Student: The target is YybR, a putative bacterial transcriptional regulator: MVTITGSGSAQKPGSQEPPALDPYLEGCPTRRVLDRIGDRWTVLIVGALAEGPRRFTEIRRQVAGISQKMLTQTLRGLEQDGLVTRTVYAEVPPRVEYELTEAGSTLREPLKALEQWSIDHFGDIERSWAAFDERGSA

The starting binder has 68 residues: MEEELRKILEKYGYSKAFENFEEVFQHFVNFGEPEEYLDLLESILGSSPEYADLYEDLVELFRKFLAQ

Structure prediction before any mutation:
């Protein structure tokens, strides 16, 4: 087998090259990241943390309708991805705060743009819902 | 557990701290770190004579809850 000469990256016999980061390819690992950031709770939680550190209860109050389970799962995923950090304050009484990391802060603009898009297009979407439902009832 | 935690905190005059203790406990349990919460309680309460009874009551409650 002839390998096209590449950069200085060495490959062991029998190993595969790392997959190209192309989200349009099935199996691209960045699809997991897209799944995370496309979640509505991620959008709202990143927004809630945009102004600084928050306690769990403060985030929950600001994100109306989120369950404790969903808030926990979303914060855990964001921490796992390095987008949120938590700080435990060992005082009496104790407290925990959540804060965007520098990387997490870079998500503010993309997610805000998606949020704004949904607001800007909601009227057309609502009309489409109504038209679709009328076809179903006819 | 929520009601029992309130009763313990009321017993020692810490009713206003309920939200803090509950929130931090839920944090450690939900993140899969319940033993680290017990370590935190020991660190902040268990080494201080003024909190010894509160510490013992809280640890008993939370160990019972975690054993379920």
């Amino acid at each position: 087998m002839v390998t096209i000469t590449g950069s200085g990256s060495a490959q062991k016999p029998g190993s595969q090259e790392p997959p190209a980061l192309d989200p349009y390819l099935e199996g691209c690992p960045t699809r997991r990241v897209l799944d995370r950031i496309g979640d509505r709770w991620t959008v709202l939680i990143v927004g809630a943390l945009a102004e600084g550190p928050r306690r769990f209860t403060e985030i929950r109050r600001q994100v109306a309708g989120i369950s404790q389970k969903m808030l926990t799962q979303t914060l855990r995923g964001l921490e796992q991805d390095g987008l949120v950090t938590r700080t435990v304050y060992a005082e009496v009484p104790p407290r925990v705060e959540y804060e965007l990391t520098e990387a997490g802060s870079t998500l503010r603009e993309p997610l805000k743009a998606l949020e704004q898009w949904s607001i800007d297009h909601f009227g057309d979407i609502e009309r489409s819902w109504a038209a679709f439902d009328e076809r179903g009832s006819a | 557990m929520e009601e029992e935690l309130r009763k313990i905190l009321e017993k020692y005059g810490y009713s206003k701290a309920f939200e803090n203790f509950e929130e931090v406990f839920q944090h450690f349990v939900n993140f899969g770190e319940p033993e680290e919460y017990l370590d935190l309680l020991e660190s902040i309460l268990g080494s201080s004579p003024e909190y010894a009874d509160l510490y013992e009551d809280l640890v008993e409650l939370f160990r019972k809850f975690l054993a379920q």

How does it sit?

Tutor: Binder helix 2 lies across the target's Phe56, Thr57, Thr72 and nearby arginines, and shares with helix 3 a largely nonpolar patch from target Val88 to Val96. All structures and binding effects here are computed, not measured. Each step modifies the template, the best design so far.

Student: Take p.Glu23Asp with p.Ser48Asn. Glu23 pairs with target Arg55 and hydrogen-bonds to Phe56 and Thr57; Ser48 has no steady contact. Would this variant beat the template?

Tutor: Probably not; it is predicted to fall short, with no reliable placement. The shorter acid may miss its partners here, but neither substitution is isolated.

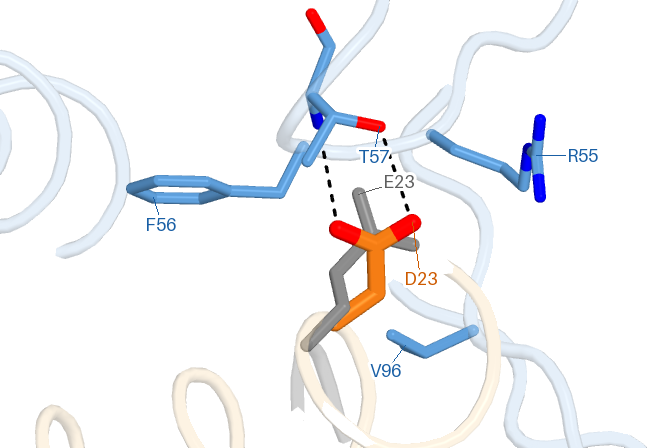
Binder p.Glu23Asp near target Arg55, Phe56 and Thr57, with old side chain gray, new orange and target blue. Dashes in these pictures mark polar contacts in a single prediction; the text follows the consensus of the predictions, so the two can differ.

Student: Next come p.Ala17Trp, p.Asn20Asp and p.Asn30Arg. Ala17 and Asn20 touch target Pro93, Asn20 also bonds to Pro94's backbone, and Asn30 touches Thr72. Stronger or weaker?

Tutor: Neither; predicted binding is equivalent. Trp17 adds target Val92, Asp20 pairs with Arg55, and Arg30 bonds to Tyr98. But Arg30 nears the like-charged Arg86, and binder Glu19 and Glu23 lose salt bridges, perhaps cancelling the gains.

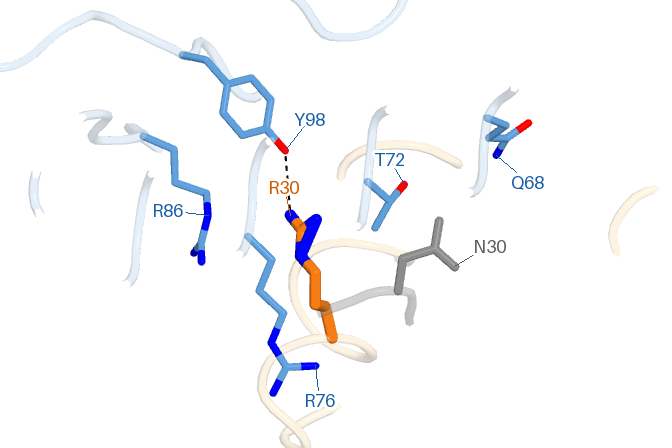
Binder p.Asn30Arg near target Thr72, Arg76, Arg86 and Tyr98.

Student: In p.Glu19Lys with p.Ile44Leu, Glu19 meets target Thr57 and Arg61, and Ile44 rests on Ala90, Val92 and Pro94. Should we anticipate weaker binding?

Tutor: Yes, weaker binding is anticipated, and the model finds no convincing pose. Lysine facing target Arg61 plausibly turns attraction into repulsion, though Leu44 may contribute.

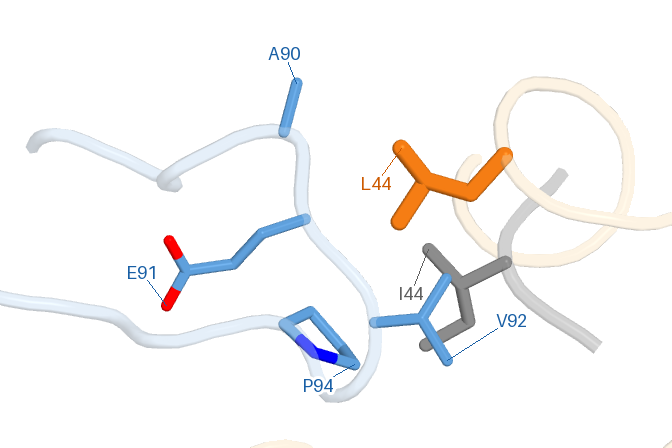
Binder p.Ile44Leu near target Ala90, Val92 and Pro94.

Student: Consider p.Tyr12His, p.Gln26Glu and p.Phe31Leu. Tyr12 lacks steady contact, Gln26 hydrogen-bonds to target Gln68, and Phe31 lies against Thr72, Arg76 and Arg86. Would they outdo the template?

Tutor: Most likely, yes, by the prediction, so this becomes the template. His12 stays uninvolved, Glu26 grazes target Gln68, and Leu31 keeps Thr72 and Arg76. Binder Glu23 switches from target Arg55 to Arg60, and binder Tyr14 reaches target Val92. The smaller leucine may let the helix resettle, but credit belongs to the set.

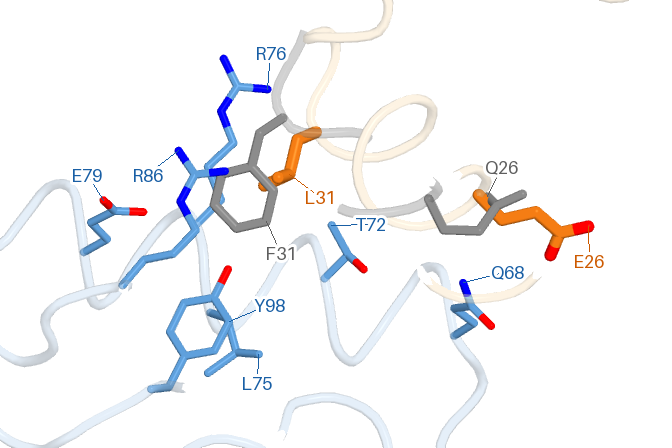
Binder p.Phe31Leu and p.Gln26Glu near target Gln68, Thr72 and Arg76.

Student: Now p.Asn20Asp, p.Asn30Gln and p.Ser43Lys. Asn20 touches target Pro93, Asn30 touches Lys69 and Thr72, and Ser43 has no regular partner. Stronger or weaker?

Tutor: A stronger binder is predicted, and all three carry forward. Asp20 pairs with target Arg55, Gln30 adds a hydrogen bond to Thr72, and Lys43 remains free. Complementary charge and a longer amide could both help.

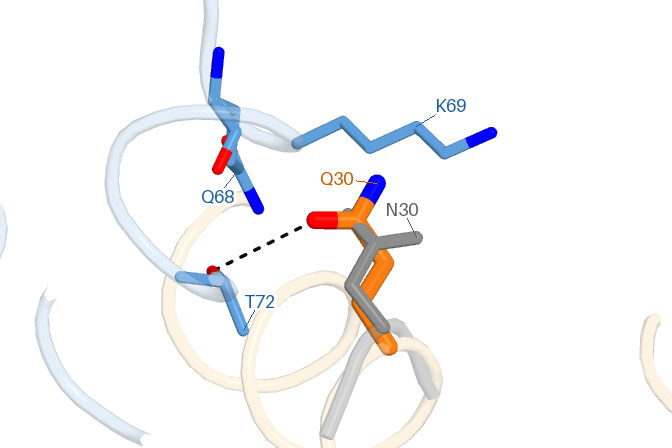
Binder p.Asn30Gln near target Gln68, Lys69 and Thr72.

Student: What about p.Asp20His with p.His27Leu? Asp20 pairs with target Arg55; His27 nestles against Phe56 and hydrogen-bonds to Thr72 and Tyr98. Would binding weaken?

Tutor: Yes, that is the prediction. His20 retains a hydrogen bond to target Arg55 without the charge pairing. Leu27 touches Phe56 and Val96 but cannot bond to the two hydroxyls, a plausible cost.

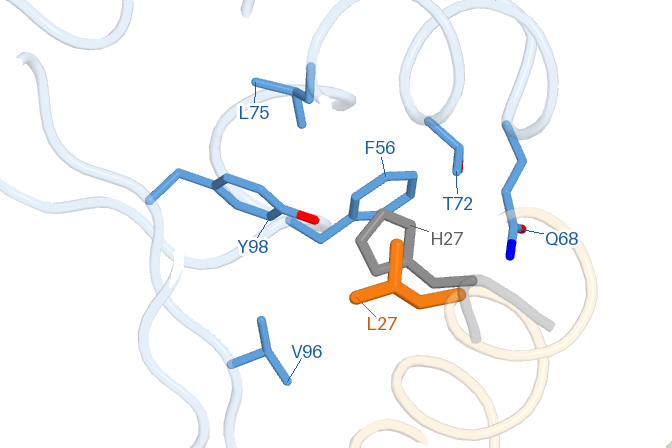
Binder p.His27Leu near target Phe56, Thr72, Val96 and Tyr98.

Student: Then p.Asp20Gln, p.His27Lys and p.Gln30Lys, replacing partners of target Arg55, Tyr98 and Thr72. Would that beat the template?

Tutor: Probably not; it is predicted to fall far short, without a trustworthy pose. Removing an acid and adding lysines likely suits this positively charged surface poorly.

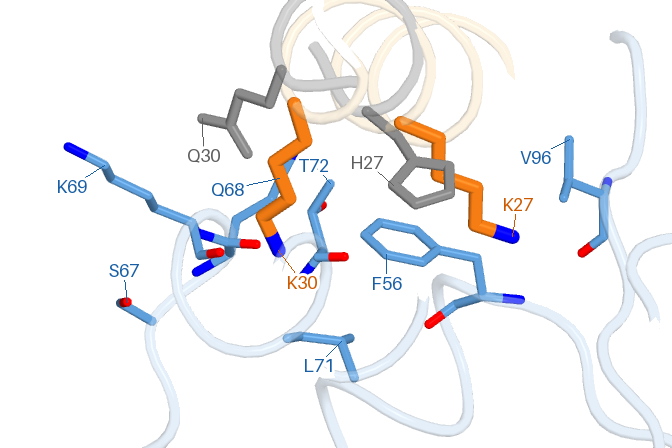
Binder p.His27Lys and p.Gln30Lys, overlaid on the template's pose, near target Phe56, Lys69 and Thr72.

Student: With p.Tyr14Val and p.Leu31Gln, Tyr14 touches target Val92, and Leu31 touches Thr72 and Arg76. Stronger or weaker?

Tutor: Much weaker, in the model, and its placement is uncertain. Valine has less reach and glutamine is more polar, so either could sacrifice nonpolar packing.

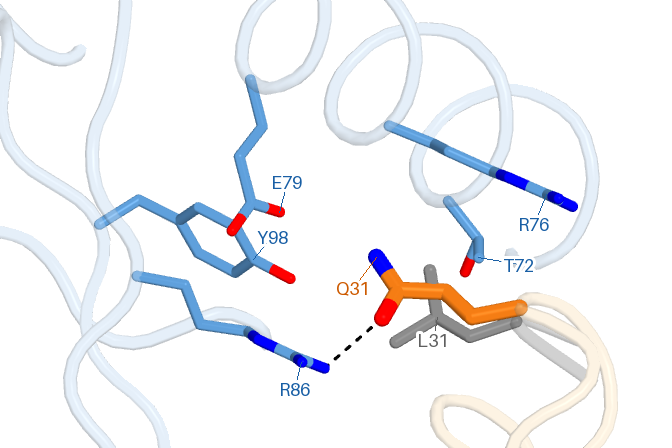
Binder p.Leu31Gln near target Thr72, Arg76 and Arg86.

Student: Take p.Phe28Tyr with p.Ile44Tyr. Phe28 covers target Val88 and Val96; Ile44 meets Ala90 and Pro94. Should we expect poorer binding?

Tutor: Yes, poorer binding is expected. Tyr28 trades the valines for a hydrogen bond to target Arg86. Tyr44 spreads onto Val88 and Tyr89, while binder Phe21 and Leu40 lose target Pro94. The added bulk may disturb neighbouring packing.

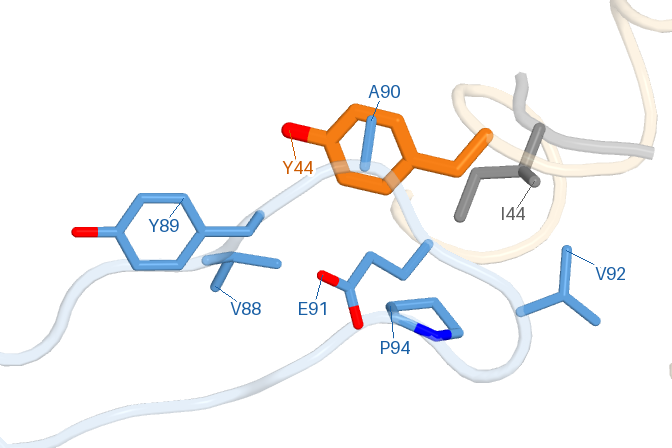
Binder p.Ile44Tyr near target Val88, Tyr89, Ala90 and Pro94.

Student: Here is p.Glu23Asp with p.Tyr55Phe. Glu23 now meets target Thr57, Arg60 and Gln68; binder Tyr55, in helix 4, has no steady contact. Would this surpass the template?

Tutor: Most likely, yes, by a large predicted margin, making it the template. Asp23 keeps those partners, binder Phe55 reaches target Val92, and binder Val24 settles onto target Pro94 and Val96, although Asp20 loses its salt bridge. Dropping the hydroxyl may favor nonpolar packing. Asp23 also appeared in the weaker first step, so its effect may depend on context.

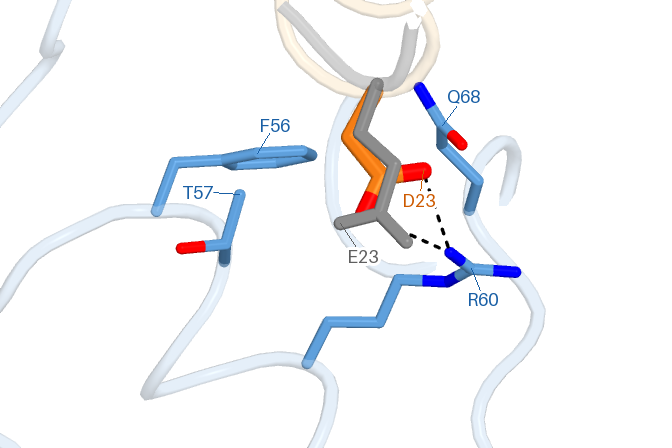
Binder p.Glu23Asp near target Thr57, Arg60 and Gln68.

Student: Next, p.Val24Tyr, p.Phe28Leu and p.Leu40Phe. Together the old residues cover target Val88, Ala90, Pro94 and Val96. Stronger or weaker?

Tutor: Far weaker, as predicted, with no dependable pose. Enlarging two side chains and shrinking another probably spoils a close fit, hydrophobic though they are.

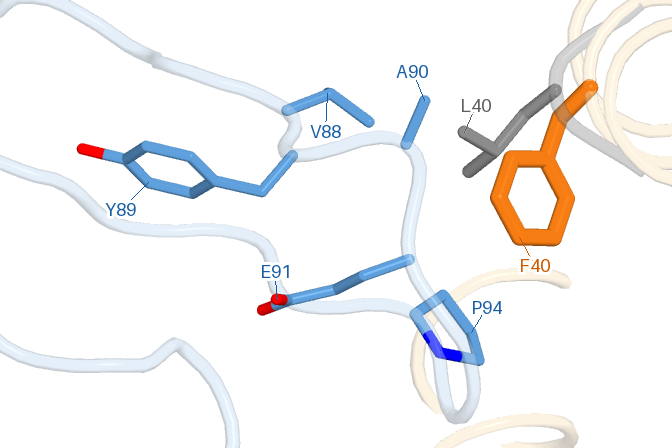
Binder p.Leu40Phe near target Val88, Ala90 and Pro94.

Student: And p.Gly13Asn with p.Ser48Asn, at loop positions lacking steady target contact? Would binding suffer?

Tutor: No, comparable binding is anticipated. Asn13 stays clear and Asn48 only brushes target Val92, so both seem peripheral.

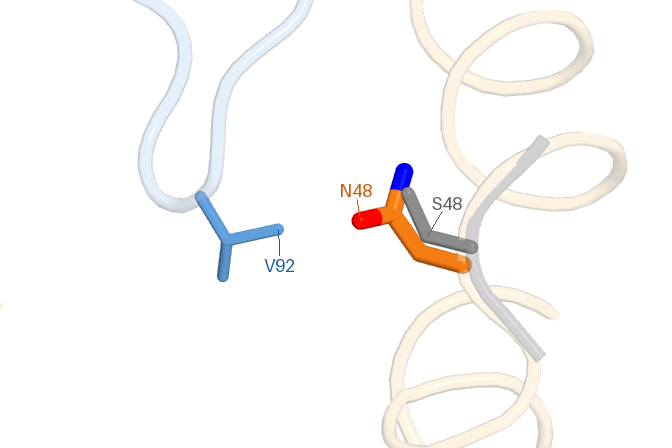
Binder p.Ser48Asn near target Val92.

Student: Suppose p.Ser48Asn comes with p.Leu54Met. Ser48 has no lasting partner, and Leu54 grazes target Val92. Would that beat the template?

Tutor: Probably not; they are predicted to be even. Asn48 skims target Ala90 and Met54 skims Val92, probably too lightly to matter.

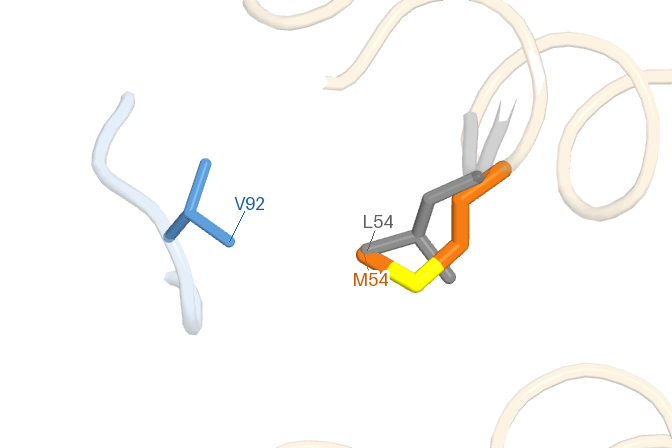
Binder p.Leu54Met near target Val92.

Student: Now p.Glu19Leu, p.Asp20Glu and p.Phe28Met. Glu19 pairs with target Arg61, Asp20 touches Pro93, and Phe28 covers Val88 and Val96. Stronger or weaker?

Tutor: A much weaker binder is predicted. Glu20 gains a salt bridge to target Arg55, but Leu19 loses Arg61, Met28 scarcely reaches Arg86 and Val96, and binder Glu33 releases target Arg86. The losses apparently dominate.

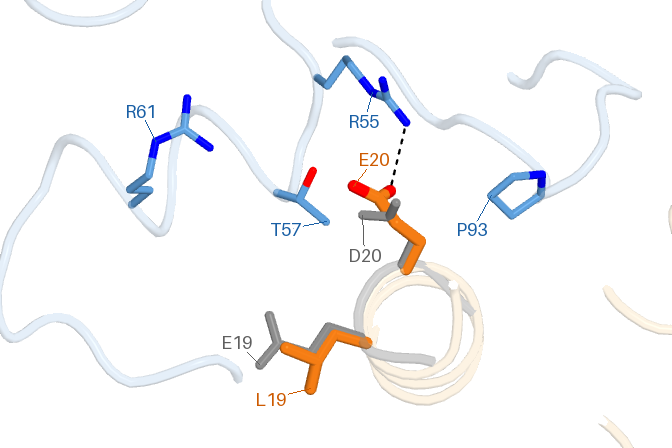
Binder p.Asp20Glu and p.Glu19Leu near target Arg55, Arg61 and Pro93.

Student: Consider p.His27Phe, p.Leu31Phe and p.Tyr37Leu. His27 bonds to target Thr72 and Tyr98, Leu31 touches Thr72 and Arg76, and Tyr37 lacks steady contact. Is weaker binding anticipated?

Tutor: Yes, far weaker in the prediction, with no clear docking. Phe27 keeps a ring but cannot form histidine's hydrogen bonds. Phe31 was accommodated in the starting design, though it might crowd this one.

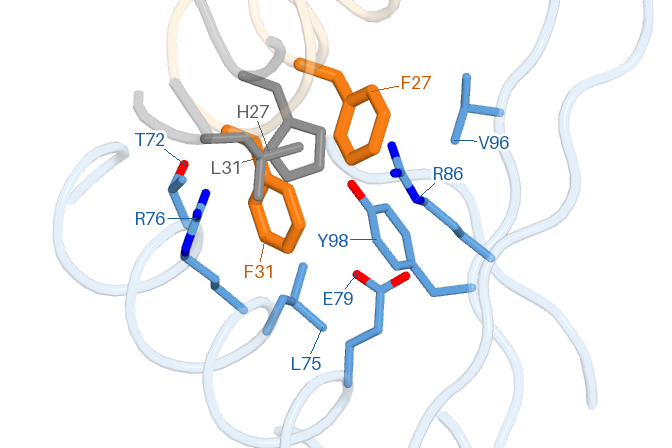
Binder p.His27Phe and p.Leu31Phe near target Thr72, Arg76 and Tyr98.

Student: Take p.Phe28Val, p.Gln30His and p.Ile44Leu. Phe28 covers target Val88 and Val96, Gln30 bonds to Lys69's backbone, and Ile44 touches Ala90. Would they improve on the template?

Tutor: Probably not; predicted binding falls far short and the pose is unresolved. Valine may leave a gap where the ring was, but the three effects cannot be separated.

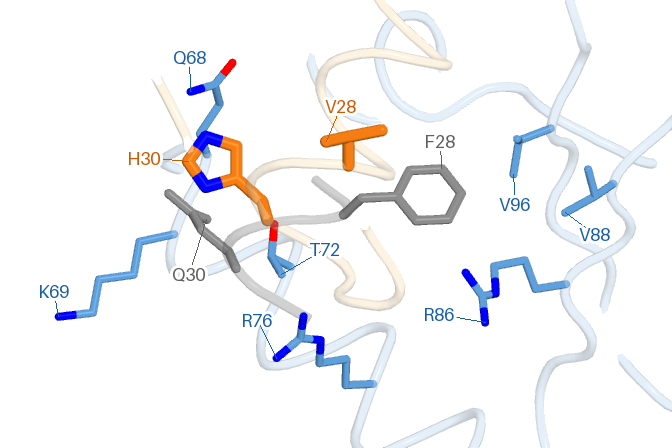
Binder p.Phe28Val and p.Gln30His near target Lys69, Thr72, Val88 and Val96.

Student: Which design is best overall?

Tutor: The template from step ten, with a confidently modelled interface and far better predicted binding than the start. It carries p.Tyr12His, p.Asn20Asp, p.Glu23Asp, p.Gln26Glu, p.Asn30Gln, p.Phe31Leu, p.Ser43Lys and p.Tyr55Phe.

Its sequence is: MEEELRKILEKHGYSKAFEDFEDVFEHFVQLGEPEEYLDLLEKILGSSPEYADLFEDLVELFRKFLAQ

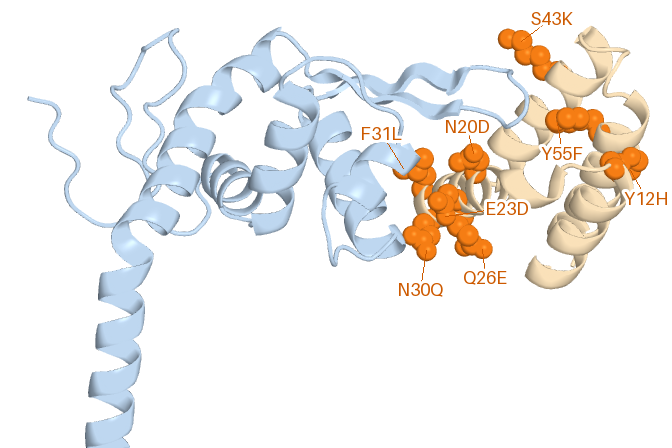
The final complex, target pale blue and binder pale orange, with side chains differing from the start as orange spheres.

Student: So what does this target want?

Tutor: The predictions favor acids at binder positions 19, 23 and 33, facing target Arg61, Arg60 and Arg86. They favor His27, a ring that hydrogen-bonds to target Thr72 and Tyr98, with polar Gln30 and nonpolar Leu31 nearby. Against the target's Val88 to Val96 patch, they favor fitted hydrophobic side chains: binder Phe21, Val24, Phe28, Leu40, Ile44 and Phe55. Binder positions 13, 48 and 54 appear tolerant.

They disfavor lysines facing the basic surface, extra bulk against the nonpolar patch, and every tested replacement of His27 or Phe28. Because substitutions came in groups, each single-position preference remains an inference.